The starting design is a 63-residue minibinder of three helices, set against a DUF4384 domain-containing protein from Flavobacteriales. All structures described here are generated by a model, and the effects on binding are predicted by evaluating those interfaces, not measured.

Target sequence: MKKILLIFTSISTTLYFSQEVVLSQYDLLGGTFSNSVKSSTGRSLNYDEISGSPYLDKSFKEAKIAKNYQNTLVRYNSFKDDVEFKNEANNEIMVIPKEDKFKTIEILSPKQKLVLLNLDGEYGYYYEVLDGTVSLYKKTKINFIDARPASTPYGSDQPASFSNPVISYYIVNGNKSIKNPRNQKDLIQQMPEKKEVLTSFFKENKIKFDKEEDMKKLVMFLNQN

Starting design: QEPPAMSDEELDREARELMERLRSRRDRQEFMRRRRGEGASDAEAEEEIFQYWRRFFLLLQRQ

Predicted complex (target, then binder):
């Protein structure tokens, strides 16, 4: 037992190795946390060199990450679609592997739940907005926008940046998912069996499909009808 | 009382099980390909993955 710990210490040098390699979503399986992005020129840029943020909220919050594990500090990376955890003892940050044991991550305050799902062929974390027979999920995505030189003598160079967040809603009923309905017609086309009840609902309720509270009202209606 | 620490045997088992469940993942296969290009044997690269996940579980149980 004690001799195995000595071997573990030697292998820590190997992890240092891995830290110097430019990390991407494809480099390591749940690999060494990286705050860098490879630009189109092949250069690695640290998050500090990129305007904006890959996080809606940079802070680490207490969460339950799996059965029979202590709560840990996590944050969601909207650029990488990863949940990062922070070990308080040494400030080490690691990425939680996308695996069934860690399917549901429950941030305690403010209460938020991230669930690993495959919705419309897109495997990753989704915020659970409403759970029921019909569920509502939200994906928040931040993109990397590479630096661009000025296109005219009078223009300004565009520095590398993270985009504004793009929010997509998913309505899930059993095996069927409805990706990011834009308006009433789009929704009804994807749920033709509910055309009459939805038509009546929309006459009585003005739903903005980019407003979370309106989408919750819609999905609550779908659970009752 | 403090939560029970995982034994070395439990850490090894959890890490091995996770490694096996993730074996076909693209990011693992890209890591293996990169390590081969750097001159590592497959056994050396797999040991690196094992030790990474073992450390992951070690750090989790402490919180």
């Amino acid at each position: 037992m004690k001799k195995i710990l000595l071997i573990f210490t030697s292998i820590s040098t190997t992890l240092y190795f891995s830290q110097e390699v430019v990390l991407s979503q494809y480099d390591l399986l749940g690999g060494t946390f990286s705050n860098s992005v490879k630009s189109s020129t092949g250069r690695s840029l640290n998050y500090d060199e990129i305007s904006g943020s890959p996080y809606l909220d940079k802070s680490f919050k207490e969460a339950k990450i799996a059965k029979n594990y202590q709560n840990t500090l996590v944050r969601y990376n909207s650029f990488k679609d990863d949940v990062e955890f922070k070990n308080e003892a040494n400030n080490e940050i690691m990425v939680i592997p996308k695996e069934d044991k860690f399917k549901t991550i429950e941030i305690l305050s403010p209460k938020q739940k991230l669930v690993l799902l495959n919705l419309d062929g897109e495997y990753g974390y989704y915020y659970e907005v409403l759970d029921g027979t019909v569920s509502l999920y939200k994906k928040t995505k931040i993109n990397f926008i590479d630096a661009r030189p000025a296109s005219t003598p009078y223009g300004s160079d565009q520095p590398a940046s993270f985009s504004n967040p793009v929010i997509s809603y998913y309505i899930v009923n059993g095996n069927k998912s409805i990706k990011n309905p834009r308006n009433q017609k789009d929704l009804i086309q994807q749920m033709p069996e509910k055309k009459e009840v939805l038509t009546s609902f929309f006459k009585e309720n003005k739903i903005k499909f980019d407003k979370e509270e309106d989408m919750k009202k819609l999905v609550m209606f779908l659970n009752q009808n | 009382q403090e939560p029970p620490a995982m034994s070395d045997e439990e850490l090894d088992r959890e890490a091995r099980e996770l490694m096996e469940r993730l074996r076909s993942r693209r990011d693992r296969q890209e890591f293996m390909r990169r390590r081969r290009g750097e001159g590592a044997s497959d056994a050396e690269a797999e040991e690196e993955i094992f030790q990474y996940w073992r450390r992951f579980f070690l750090l989790l149980q402490r919180q």

The binder's third helix and the tail after it lie across a largely hydrophobic surface. Binder F56 rests against target F85, M94, I96, P97 and F102, with binder Y52, W53, F57, L59 and L60 covering the surrounding area. Salt bridges join binder E14, R21 and R55 to target K101, E99 and E92, respectively. Each mutant is compared with the working design, meaning the best sequence so far, which is initially this one.

The first mutant combines F31M in the second helix with F56W in the third, and is predicted to be severely damaging. Binder F31 only grazes target Y26 and L28, whereas F56 is surrounded by nonpolar side chains. The larger tryptophan may not fit among them, but the mutant cannot be placed reliably on the target, so this remains an inference.

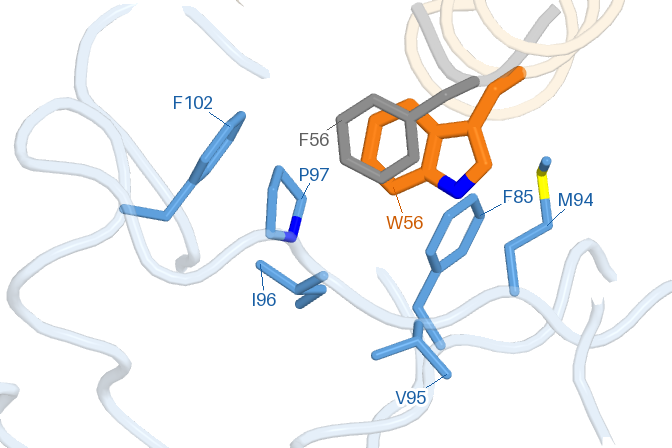
F56W, overlaid on the earlier pose, with the old side chain in gray, the new one in orange, and target residues including F85, M94 and F102 in blue. In every panel, a dashed line is a polar contact in that particular model; the text counts only contacts that most of the models share.

R21Q in the first helix and R28K in the second are together predicted to be harmless, though without benefit, and are not kept. Glutamine gives up the salt bridge to target E99, the lysine just brushes target L28, and the binder shifts. The bridge therefore seems dispensable in this setting, or the movement compensates for it.

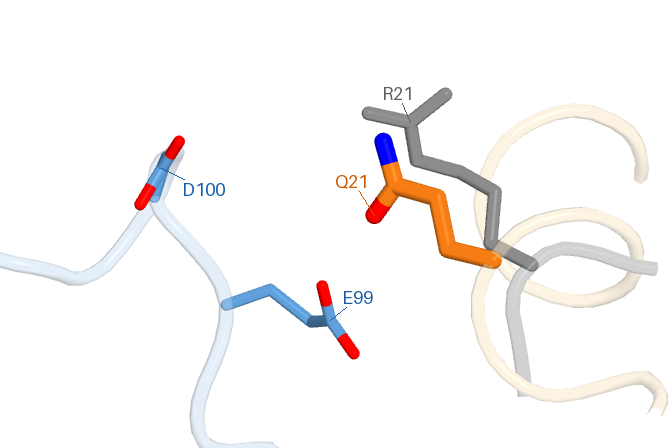
R21Q beside target E99 and D100.

Pairing E14W with L60F is predicted to destabilize the complex greatly. The first swap removes the charge that pairs with target K101. The second puts a rigid ring where leucine fits against target I65, Y69, T72, F85 and F102. No dependable pose emerges, and either change could be responsible.

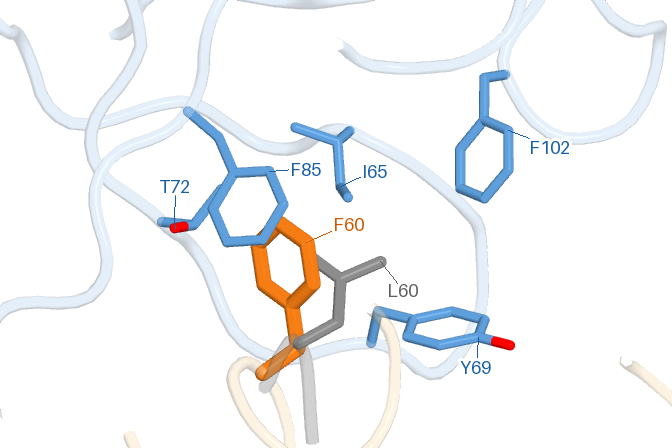
L60F, overlaid on the earlier pose, among target I65, Y69, T72, F85 and F102.

R25S and D27E, where a loop enters the second helix, are jointly predicted to be advantageous. Serine loses the arginine's hydrogen bond to the backbone of target K98. As the binder repositions, residue 27 trades contact with target Y26 for a salt bridge to K98. Glutamate's longer reach plausibly allows this pairing, despite the like charge of target D82 nearby, although the swaps' contributions cannot be separated. Both enter the working design.

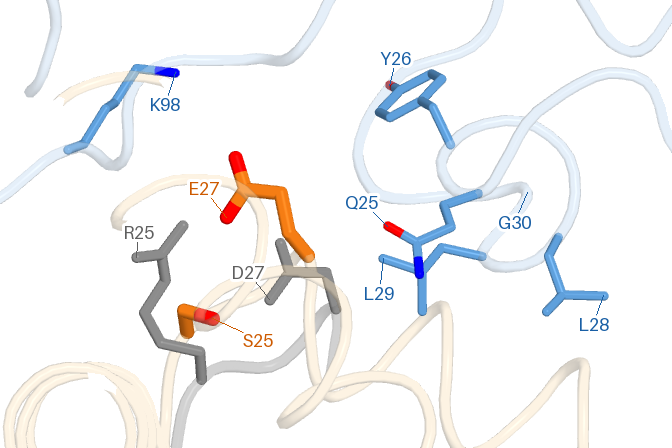
D27E and R25S with target residues including Y26, L29 and K98.

A mutant carrying S25R and R55Y is predicted to be very harmful. Binder R55 lies against target M94 and forms a salt bridge with target E92, which tyrosine cannot reproduce. Since S25R merely restores a starting residue, suspicion falls on R55Y, but there is no trustworthy pose to confirm it.

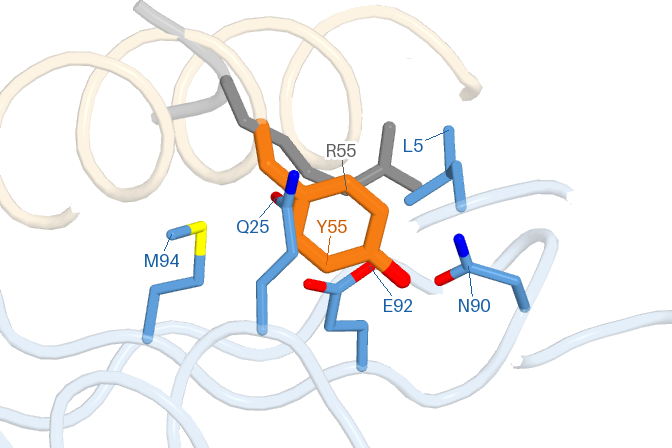
R55Y, overlaid on the earlier pose, near target N90, E92 and M94.

L18V with R34E is predicted to be tolerated, leaving the working design unchanged. The shorter valine still touches target P97 but no longer reaches E99. Binder position 34, previously without a steady partner, only skims target G30 and K38, while binder F31 settles against target L28. These small losses and gains may cancel.

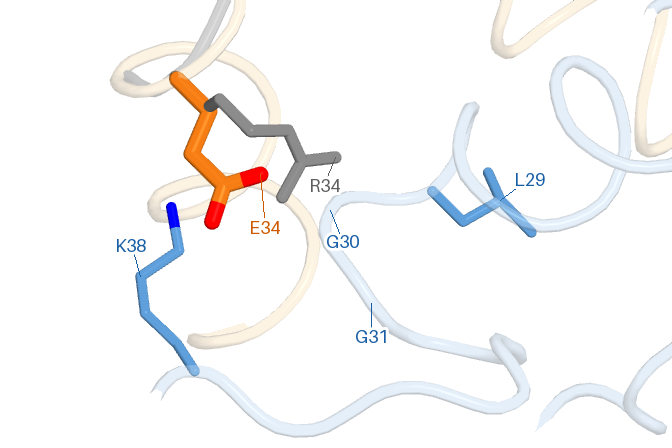
R34E near target L29, G30, G31 and K38.

In the third helix, I49Y and F56E are predicted to destabilize the complex severely. Binder I49 has only a glancing contact with target L29, while F56 occupies the hydrophobic patch. Burying a carboxylate there would cost its hydration, a likely reason why the mutant finds no convincing placement.

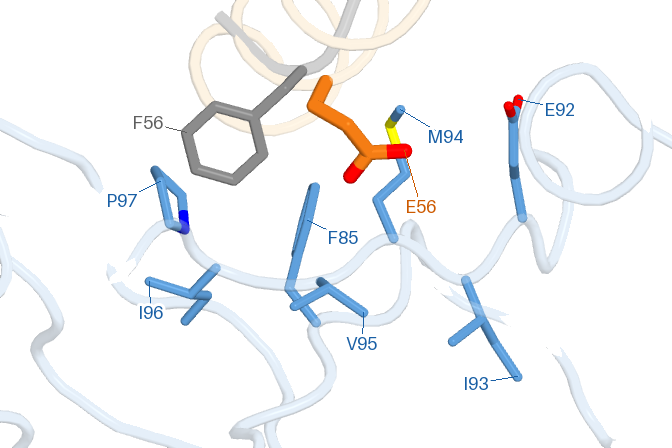
F56E, overlaid on the earlier pose, with target residues including F85, M94 and P97.

The combination of L18S and W53L is predicted to stabilize the complex. Binder L18 and W53 both lean on target P97 beforehand. Afterwards, the smaller leucine at 53 maintains that contact, and serine at 18 forms a hydrogen bond to target E99. Elsewhere, binder M6 meets target Y69, binder E14 hydrogen bonds to the same tyrosine, and binder R21 lies against E99. A hydroxyl suits the acidic neighbour, and reduced bulk may let the helices seat more closely. The two swaps are carried forward together.

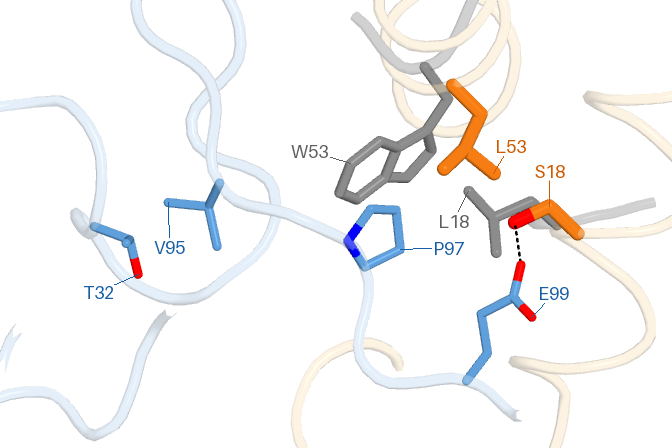
L18S and W53L with target T32, V95, P97 and E99.

Introducing Y52P with F57V is predicted to be highly damaging. Binder Y52 spans target Y26, L28 and M94 and hydrogen bonds to the V95 backbone, while binder F57 contacts target Y69, K101 and F102. Both rings disappear, and proline probably distorts the third helix, although the mutant's pose is too uncertain to interpret.

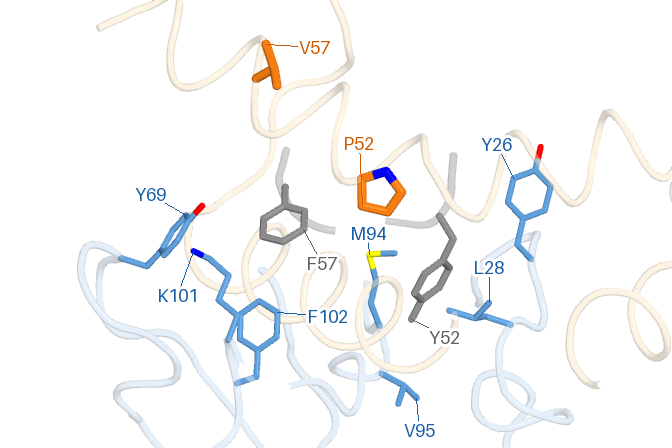
Y52P and F57V, overlaid on the earlier pose, with target residues including Y26, Y69, M94 and F102.

For the adjacent swaps F56I and F57Y, the predicted effect is strongly harmful. Isoleucine retains target F85, M94 and P97 but loses I96 and F102. Tyrosine leaves target Y69 and gains a hydrogen bond to target E99. The binder moves, its E14 losing the bond to Y69 and its R21 no longer lying against target E99 and K101. Hydrophobic character alone may thus be insufficient at position 56.

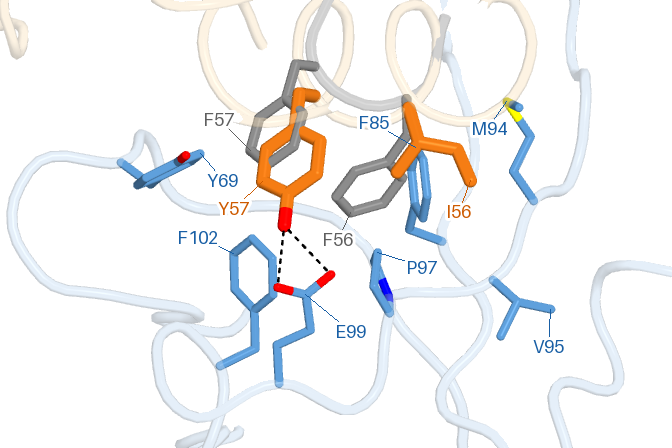
F56I and F57Y with target residues including Y69, F85, E99 and F102.

R21F together with F56Q is predicted to be very damaging. Phenylalanine cannot replace the arginine's salt bridge to target E99, and glutamine brings a polar amide to the nonpolar patch. No reliable structure results, but the earlier tolerance of R21Q points tentatively to position 56.

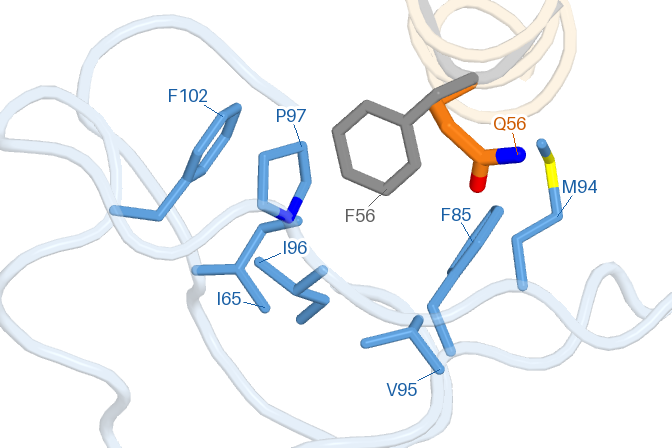
F56Q, overlaid on the earlier pose, with target residues including F85, I96 and F102.

Swapping in F56H and R62M is predicted to destabilize the complex sharply. Binder R62, in the tail, rests on target Y69 and bonds to target Q70 through its backbone, which methionine could in principle also do. Histidine keeps a ring at 56, but a smaller, more polar one. That may be the greater loss, though the mutant's placement is unresolved.

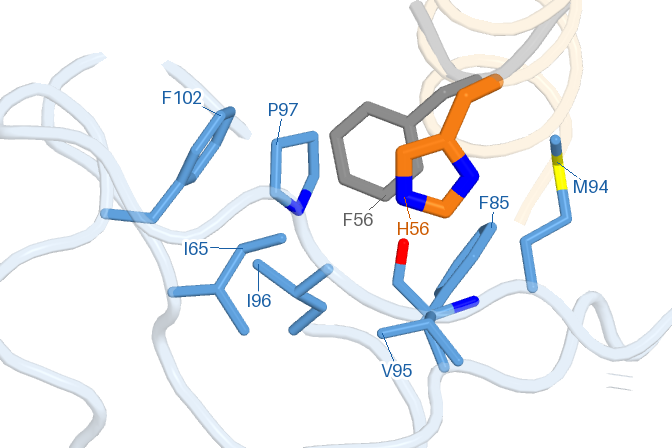
F56H, overlaid on the earlier pose, with target residues including F85, M94 and P97.

The mutant with L53W and F56Y is predicted to be severely harmful. It returns the bulky tryptophan to its place beside target P97 and adds a hydroxyl to the ring in the hydrophobic patch. Crowding or burial of that hydroxyl could explain the lack of a credible pose, and the reversal at 53 may contribute.

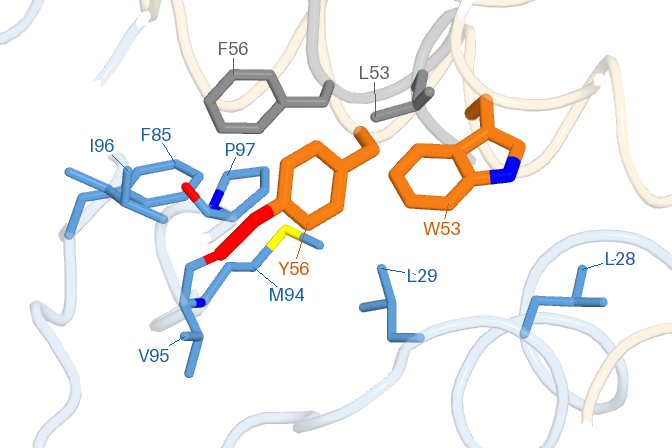
F56Y and L53W with target residues including L28, F85, M94 and P97.

E27T and L59F are predicted to be damaging as a pair. Threonine touches target Q25, forfeiting the glutamate's salt bridge to target K98 and contact with target L29. Phenylalanine at 59 keeps target F85 and N87 but loses E92 and M94, and the bond from binder E14 to target Y69 also disappears. Losses at either site could account for the decline.

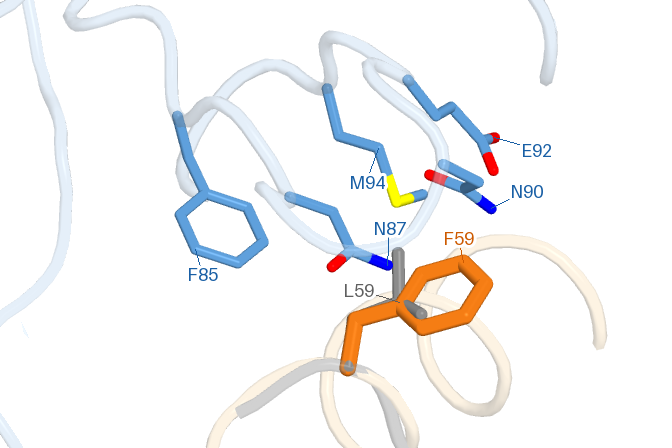
L59F with target F85, N87, N90, E92 and M94.

S18T with I49K is predicted to destabilize the complex markedly. Threonine touches target P97 and E99 without the serine's hydrogen bond, and lysine exchanges the isoleucine's contact with target L28 for a bond to the target G31 backbone. In the altered pose, binder Y52 gains target T32 and F33, and binder R55 rests on target E92. However, binder R21 loses its packing against target E99 and K101, as does binder F57 against K101. The new contacts apparently do not repay the displacement.

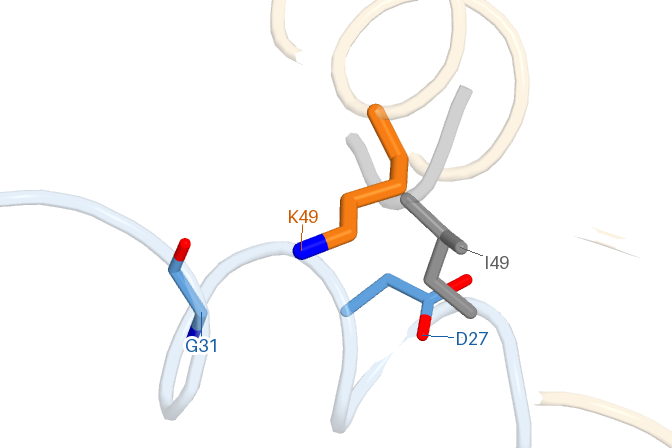
I49K near target D27 and G31, with the old binder overlaid on the new pose.

The best design overall therefore carries L18S, R25S, D27E and W53L. Its interface is modelled with confidence, and the swaps together are predicted to be highly advantageous relative to the start.

Final design: QEPPAMSDEELDREARESMERLRSSRERQEFMRRRRGEGASDAEAEEEIFQYLRRFFLLLQRQ

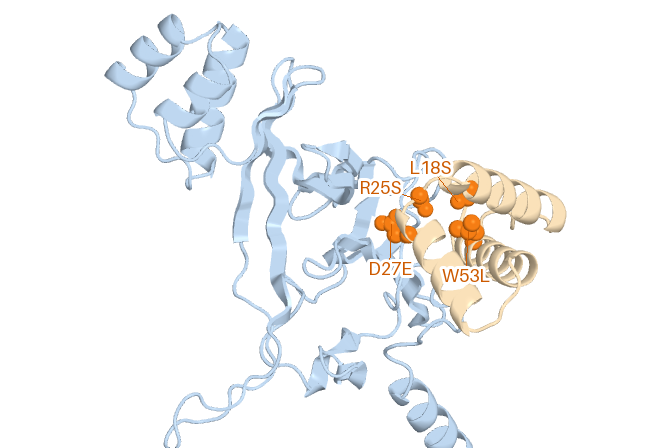
The whole final complex, with the target in pale blue, the binder in pale orange and the side chains that differ from the start as orange spheres.

Against this target, the predictions favor a hydrophobic face on an intact third helix, centred on phenylalanine at binder position 56 against target F85, M94, I96, P97 and F102. Every mutant replacing it fares far worse, whether the substitute is larger, aliphatic, polar or charged, although each also carries a second swap. Around it, the favored binder has aromatic residues at 52 and 57, leucines at 53, 59 and 60, and isoleucine at 49.

At the rim, the predictions favor complementary polar groups: binder E14, E27 and R55 opposite target K101, K98 and E92, and a small hydrogen-bonding serine at 18 beside target E99. Binder positions 21, 28 and 34 appear more permissive, at least for glutamine, lysine and glutamate respectively. On the evidence of these paired swaps, the changes to avoid are polar groups in the hydrophobic patch, proline in the third helix, and aromatic rings in place of the leucines or the salt-bridging residues.